# Designing a minibinder against an archaeal PRC-barrel protein

The surface covered by the binder combined an exposed strand edge, a partly hydrophobic helix near the N-terminus and a proline-containing loop. It belonged to a PRC-barrel domain-containing protein from Archaea. All structures and binding outcomes here were computed, and none was measured in an assay.

Target sequence: MSAVNPTVFHMLERLVGKRVLAVINRDFGYEGLLAVVSHEPPGVWLTESEAVILRSTVVSPIPQIVNREPKGDIFLHLDAIQRLESVSEGKPSARR

Starting binder, 82 residues: HKKELFLIITIDLTKNGLVANINPYSEEELKKAGRNPMSADEVIEFLEELAEDSENDEKIKEFAKERLKIIKEAMKKLEEEQ

Structure prediction before any mutation:
């Protein structure tokens, strides 16, 4: 079992309540609200999540999300995640 | 098309570390990419909260202070280019 840097857990905890994109691999991830950080097993709970398909191209300055599928609540083990990226809280008016 | 600065704070689990990427994007580029990174205003607010919370790890506070300096310098440069 690899040890997770305590600073990483600390930062994950500071992201609770915010939206994140959890990248599983080059082509796939989940975007959702980071609701809970678990230490045992080490992982994160995302709510209101969407599975996303990622496309990386040399012409795009940022990897593209080319598809979204709602998945609700999901637990992701940290071993399955390459990285978590911050996402804007969104636009409140777009919720209507 | 006017570009604004956006930041992606990344927890890189393959390297067990923190990264922040600060890049200018236009609204058209972000819409085409389907991405919604934190704007400069959101980033500054988040980093100030990290830097000012006495309960945060010193490494996190140092990360926040360094990135605040970098984003403020990048904002100045972007304004000068436009």

The binder's first strand paired with the target's backbone from Gln82 to Ser86, while its second and third helices covered target Thr7 to Leu15. Each candidate was compared with the current lead, initially the starting binder. Residues are the binder's unless marked as the target's.

## The paired strand and surrounding loops

Adopting p.Ile9Met/p.Ile11His/p.Asp12Ser/p.Ile60Leu was predicted to loosen the hold on the target greatly. No reliable complex emerged. Ile11 had nestled against target Val8, Met11 and Leu12, a greasy patch that plausibly disfavored polar histidine, although no mutation was tested alone.

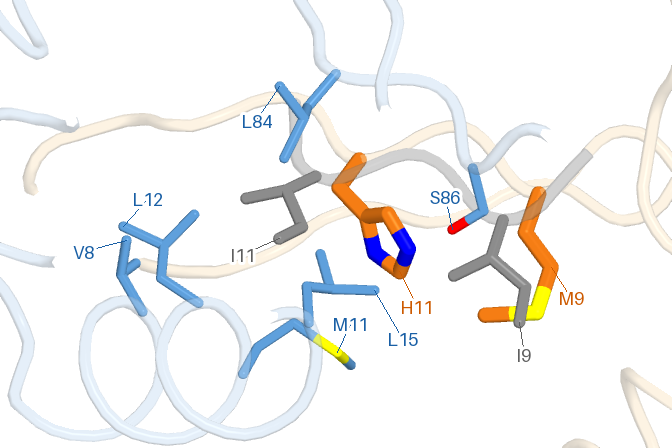
Mutations p.Ile11His/p.Ile9Met near target Met11, Leu84 and Ser86, with old side chains gray, new ones orange and target residues blue. In every panel, a dashed line is a polar contact in that particular model; a bond that most other predictions lack is treated as absent in the text.

The candidate tagged p.Asp12Asn/p.Glu55Ala was expected to bind less readily. Position 12 still only grazed target Gln82 and Arg83, and position 55 target His10. Elsewhere, Asn16 lost its hydrogen bonds to target Asn5, which may have outweighed new contacts from Glu29 and Met38.

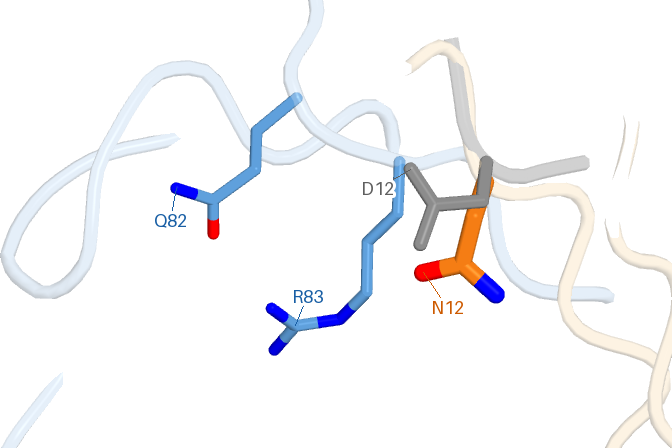
Mutation p.Asp12Asn beside target Gln82 and Arg83.

Think of p.Ile9Glu/p.Glu29Leu/p.Asn36Val/p.Glu55Met as a large downgrade in predicted binding. The binder could not be placed with confidence. Ile9 and Asn36 had hydrogen-bonded through their backbones to target Ser86 and Ser88, respectively. Glutamate favors strands less than isoleucine does, one possible cause among several.

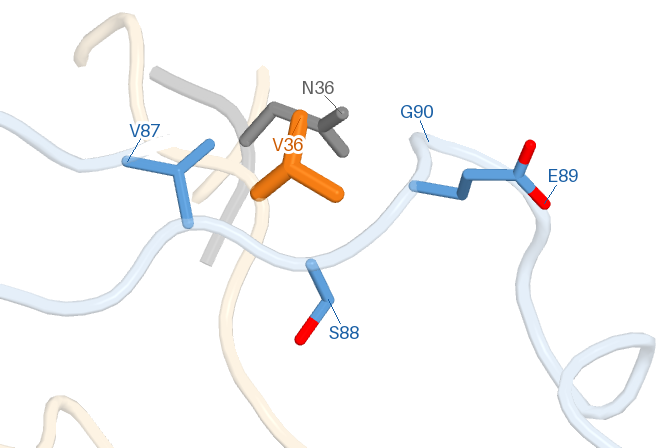
Mutation p.Asn36Val near target Val87, Ser88 and Glu89.

With p.Thr10Arg/p.Ile11Val/p.Asn36His/p.Met38Asn, the modelled hold was far weaker. The pose was uncertain. Thr10 had touched target Arg83, so arginine risked charge repulsion, while valine offered less bulk to the hydrophobic patch. Met38's contact with target Ser86 was also at stake.

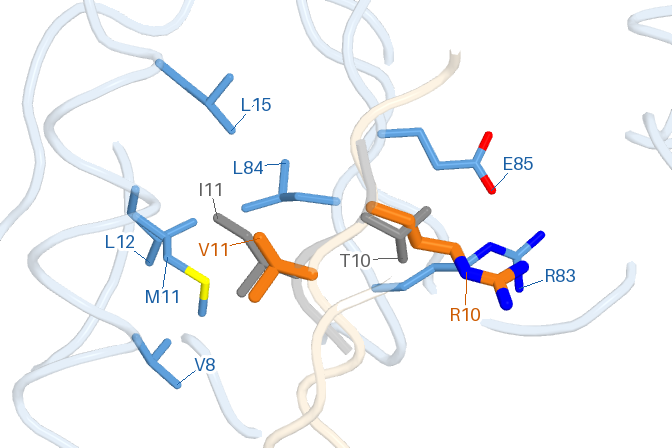
Mutations p.Ile11Val/p.Thr10Arg with target Val8, Met11, Leu12 and Arg83.

Carrying p.Leu13Ala/p.Glu29Phe/p.Arg35Lys/p.Glu55Lys, the binder was predicted to bind much less readily. No dependable arrangement was found. Leu13 had lain against target Leu78 and Ile81, which alanine would struggle to reach. Arg35 had bonded to the target's Pro63 backbone and Glu85 side chain, and lysine keeps the charge but offers fewer hydrogen-bonding options.

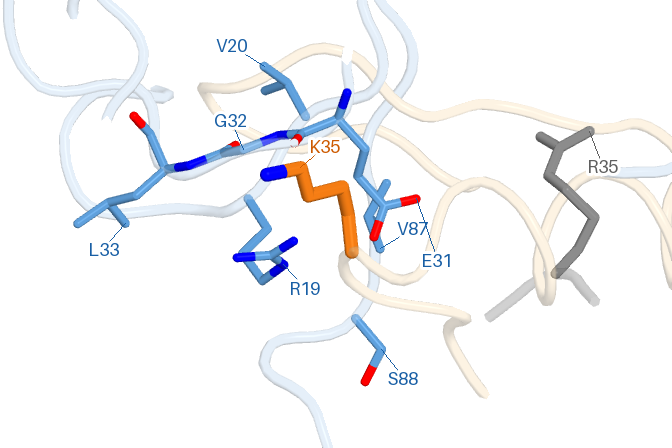
Mutation p.Arg35Lys, with the variant laid onto the earlier design's pose, shown with target Arg19, Glu31, Val87 and Ser88.

## The helical contacts and the strand's ends

The mutation p.Lys59Phe counted as a computed downgrade to binding. Like lysine, the ring only brushed target Thr7. Contacts shifted along the paired strand: Ile9 gained one with target Ser86, but Thr14 lost its backbone bond to target Gln82. The local contacts did not explain the decline.

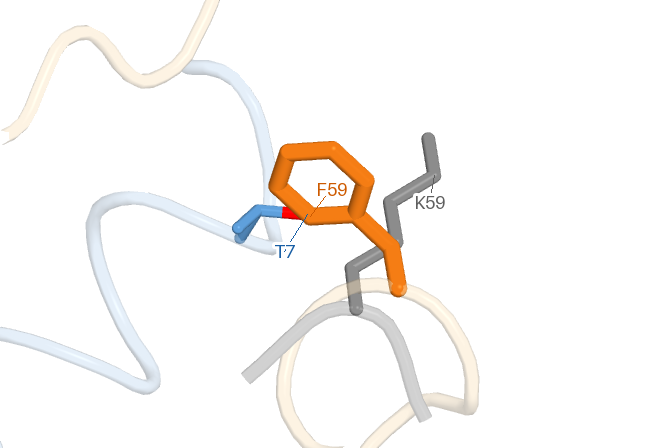
Mutation p.Lys59Phe beside target Thr7.

Once p.Leu13Trp/p.Asn36Gln was introduced, the predicted grip was much weaker. The complex was left unresolved. Tryptophan may have been too large for leucine's place against target Leu78 and Ile81, though the loop mutation could also have contributed.

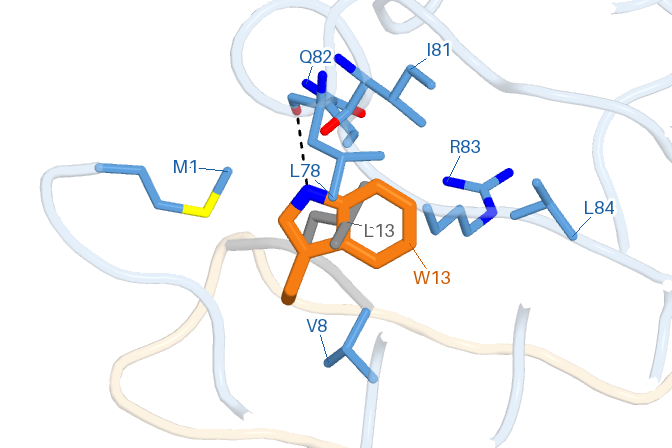
Mutation p.Leu13Trp among target Val8, Leu78 and Ile81.

The p.Glu42Thr candidate was expected to bind far less readily. This mutation alone left no trustworthy pose. Glu42, in the second helix, had hydrogen-bonded to target Ser88 and the backbone of target Glu89. Threonine probably lacked the reach, and its branched side chain suits helices poorly.

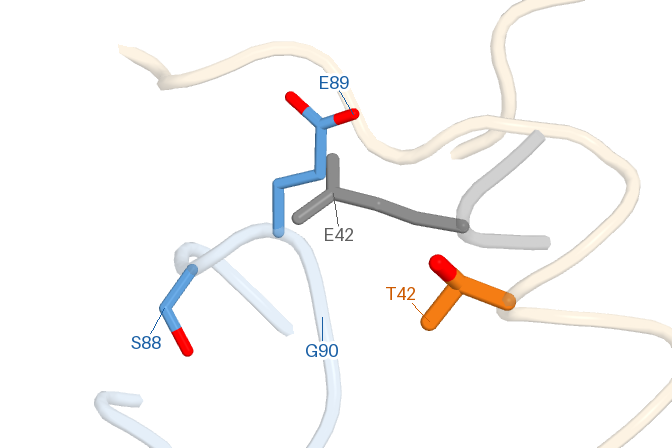
Mutation p.Glu42Thr near target Ser88, Glu89 and Gly90.

Regard p.Ile9Val/p.Thr14Glu/p.Leu18Ala/p.Pro37Val as a downgrade in modelled binding. Val9 and Glu14 retained the backbone bonds to target Ser86 and Gln82, Ala18 still touched target Met11, and Val37 remained peripheral. However, Asp57 lost its hydrogen bond to target Thr7. Smaller side chains at 9 and 18 may have loosened the packing.

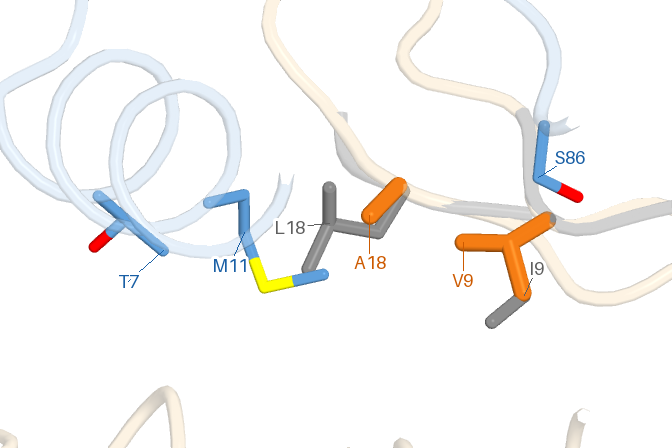
Mutations p.Ile9Val/p.Leu18Ala with target Thr7, Met11 and Ser86.

## The target's proline loop and strand edge

Taking up p.Tyr25Val was predicted to weaken the hold greatly. Tyrosine, on the second strand, had covered target Pro61 and Ile62, whereas valine reached only Ile62. Glu29 picked up the proline contact, but Asn16 lost its bonds to target Asn5. Tyrosine's particular shape may have helped seat the binder.

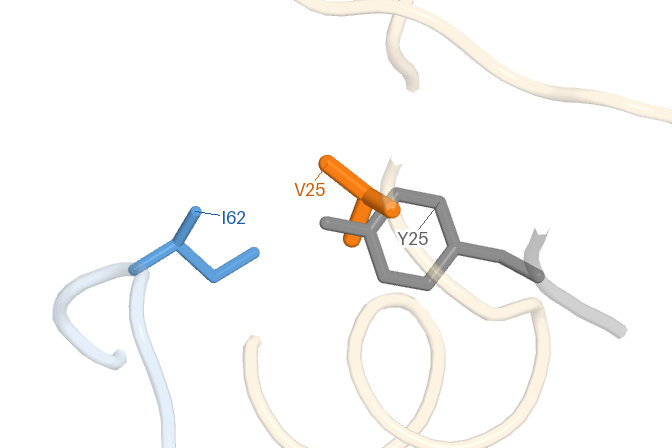
Mutation p.Tyr25Val beside target Ile62, with the old binder laid onto the new pose.

The candidate bearing p.Leu13Ile/p.Glu42Leu was computed to bind much less readily. Its placement was unreliable. Leucine could not reproduce Glu42's side-chain hydrogen bonds, in keeping with the threonine result. The effect of isoleucine against target Leu78 and Ile81 could not be separated out.

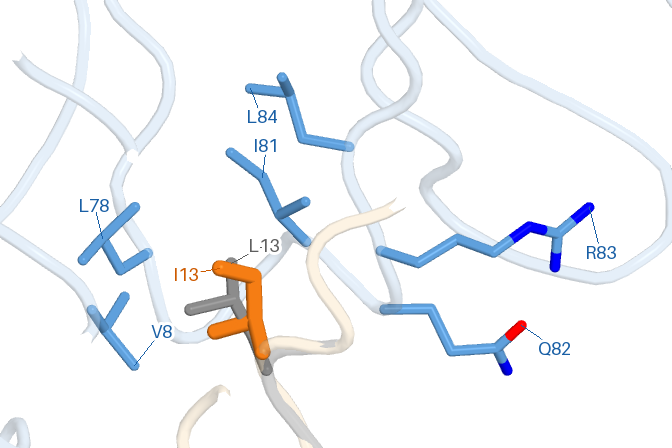
Mutation p.Leu13Ile near target Leu78, Ile81 and Gln82.

Consider p.Tyr25Lys/p.Ala33Ser a large downgrade to expected binding. No convincing complex formed. Lysine replaced the ring against target Pro61 and Ile62 with a flexible, charged chain, while serine added polarity beside target Gln64. Either could have disturbed this part of the interface.

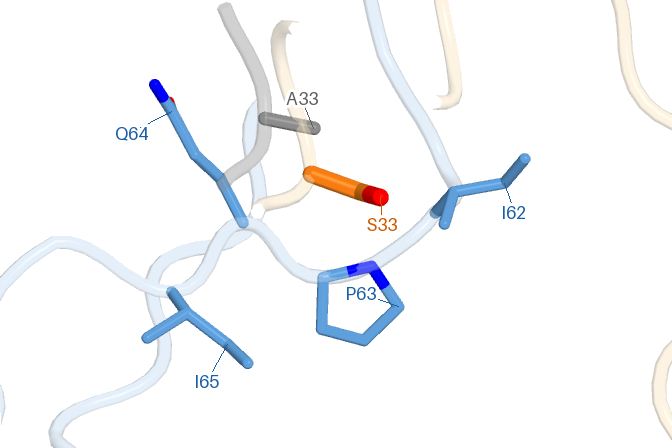
Mutation p.Ala33Ser beside target Ile62, Pro63, Gln64 and Ile65.

With p.Ala33Leu/p.Pro37Gly adopted, the target was predicted to be held more tightly. Leu33, in the first helix, kept alanine's contact with target Gln64 and backbone bond to target Ile65, and also reached target Ser60 and Ile62. Gly37 made no lasting contact. Better coverage of the loop plausibly offset hydrophobic contacts lost by Ile11 and Leu13, though neither mutation was isolated. This candidate became the current lead.

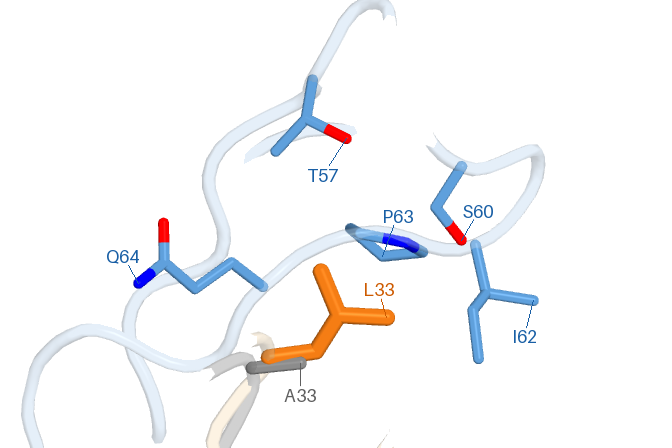
Mutation p.Ala33Leu with target Ser60, Ile62 and Gln64.

Tagged p.Ile9Leu/p.Gly17Lys/p.Asn36Lys/p.Ile60Leu, the binder was expected to bind more readily. Leu9 preserved the backbone bonds to target Ser86 and reached target Leu15, a natural hydrophobic partner. Leu60 touched target Thr7, His10 and Met11 as isoleucine had, and both lysines stayed peripheral. Asn16 also gained hydrogen bonds to target Asn5. Credit could not be divided, and all these mutations entered the current lead.

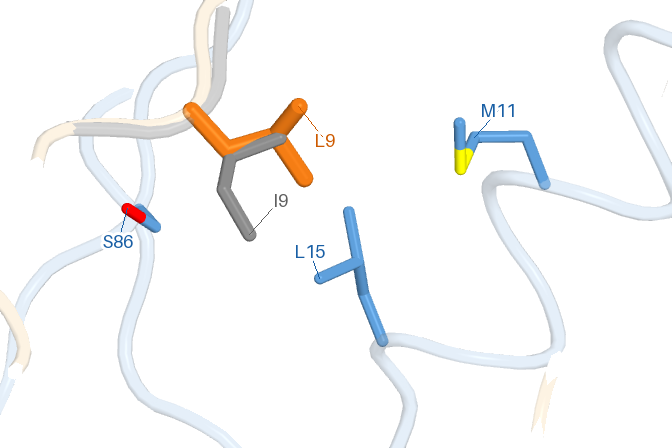
Mutation p.Ile9Leu with target Met11, Leu15 and Ser86.

Think of p.Arg35His as a steep downgrade in predicted binding. Histidine touched target Ile62 and Ile65 but made neither arginine's hydrogen bond to the target's Pro63 backbone nor its salt bridge with target Glu85. A long, positively charged side chain with several donors seemed necessary to link loop and strand.

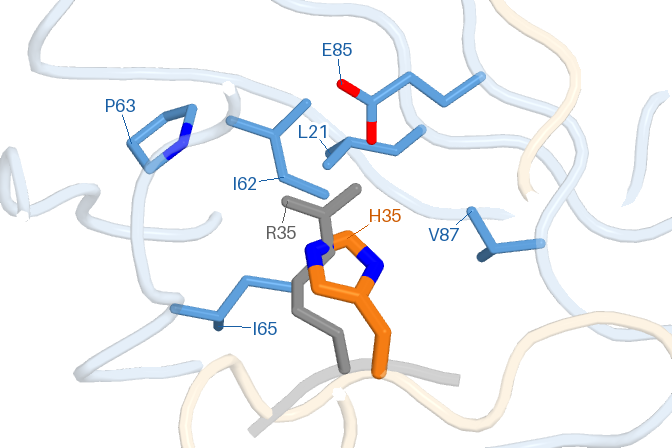
Mutation p.Arg35His among target Ile62, Pro63, Ile65 and Glu85.

Adopting p.Tyr25Trp/p.Glu49Leu left the modelled hold far weaker. Tryptophan touched target Pro61 as well as Ile62, where tyrosine in the current lead reached only Ile62. Leu49 gave up a marginal contact with target Arg95. Elsewhere, Lys32 lost its backbone bond to target Gln64, and Phe63 lost contact with target Met11. The larger ring may have shifted the binder, but it was not tested alone.

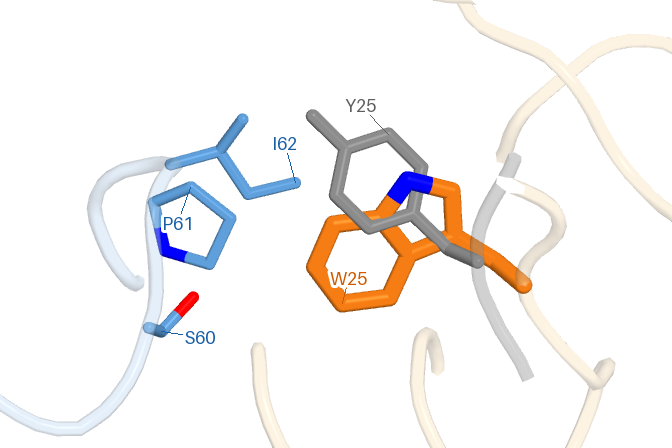
Mutation p.Tyr25Trp beside target Ser60, Pro61 and Ile62.

## The binder's helices

The p.Glu45Ser candidate was predicted to bind about as before. Neither residue at this second-helix position touched the target consistently, which probably explained the tolerance. The current lead was retained.

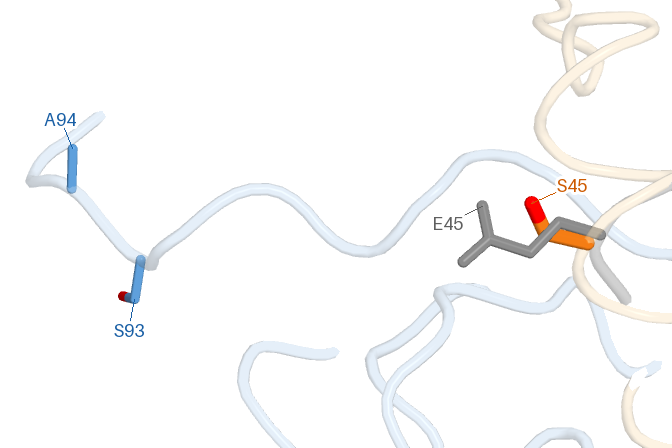
Mutation p.Glu45Ser shown with target Ser93 and Ala94.

Regard p.Lys59Glu as an upgrade to computed binding. Glutamate, in the third helix, settled against target Thr7, which lysine had only skimmed. Since phenylalanine had not helped, merely removing the positive charge seemed insufficient. A carboxylate may have suited this polar edge, although no hydrogen bond appeared. The mutation joined the current lead.

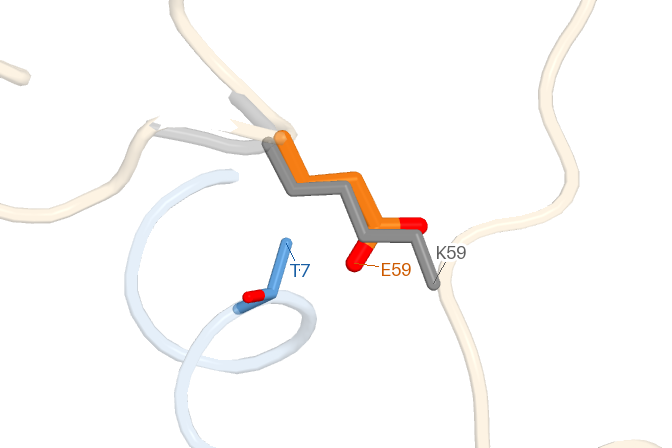
Mutation p.Lys59Glu beside target Thr7.

With p.Leu33Phe/p.Glu42Ala/p.Leu60Ile/p.Phe63Leu, the predicted hold was much weaker. Phe33 added a contact with target Pro61, and Ala42 removed a like-charge approach that Glu42 by then made to target Glu89. However, positions 60 and 63 both lost target Met11, Leu9 lost target Leu15, and Asp57 no longer rested against target His10. Poorer coverage of the target helix was a plausible cause, as was the loss of Glu42.

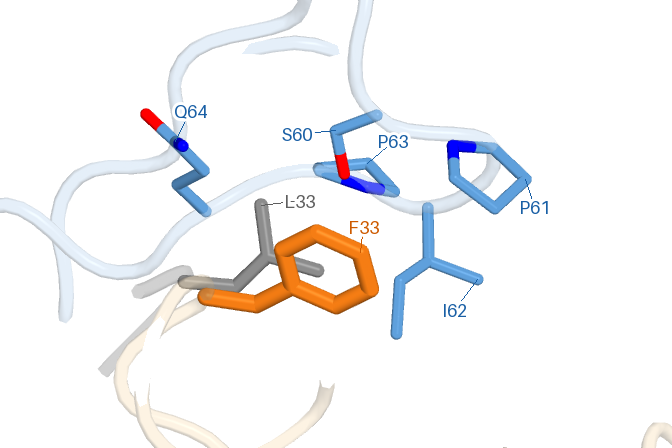
Mutation p.Leu33Phe with target Ser60, Pro61, Ile62 and Gln64.

## The assembled interface

The best design carried p.Ile9Leu/p.Gly17Lys/p.Ala33Leu/p.Asn36Lys/p.Pro37Gly/p.Lys59Glu/p.Ile60Leu. It had a confidently modelled interface and was predicted to bind far better than the starting binder.

Final sequence: HKKELFLILTIDLTKNKLVANINPYSEEELKKLGRKGMSADEVIEFLEELAEDSENDEELKEFAKERLKIIKEAMKKLEEEQ

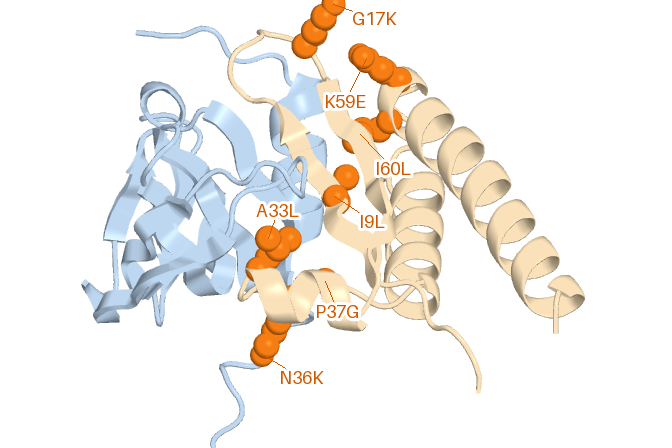
The final complex, with the target pale blue, the binder pale orange and side chains differing from the start as orange spheres.

The predictions favored backbone pairing of binder positions 9, 11 and 13 with target Ser86, Leu84 and Gln82, supported by medium-sized hydrophobic side chains. Leu9 reached target Leu15, while Ile11, Leu18, Phe46, Leu50, Leu60 and Phe63 surrounded target Met11. Along the helix's polar rim, Asp53 paired with target Arg14, Asp57 bonded to target Thr7 and His10, and glutamate was preferred at 59. Much of this rested on modelled contacts and combined mutations.

At the proline loop, the predictions favored Tyr25 and Leu33 against target Ile62, with Arg35 bridging target Pro63 and Glu85. They also favored keeping Glu42, despite its closeness to target Glu89. The clearest things to avoid were valine at 25, histidine at 35, threonine at 42 and phenylalanine at 59. More tentatively, the predictions argued against polar residues in the hydrophobic patch, resizing Leu13, and larger rings that gained a local contact while the target helix lost its cover.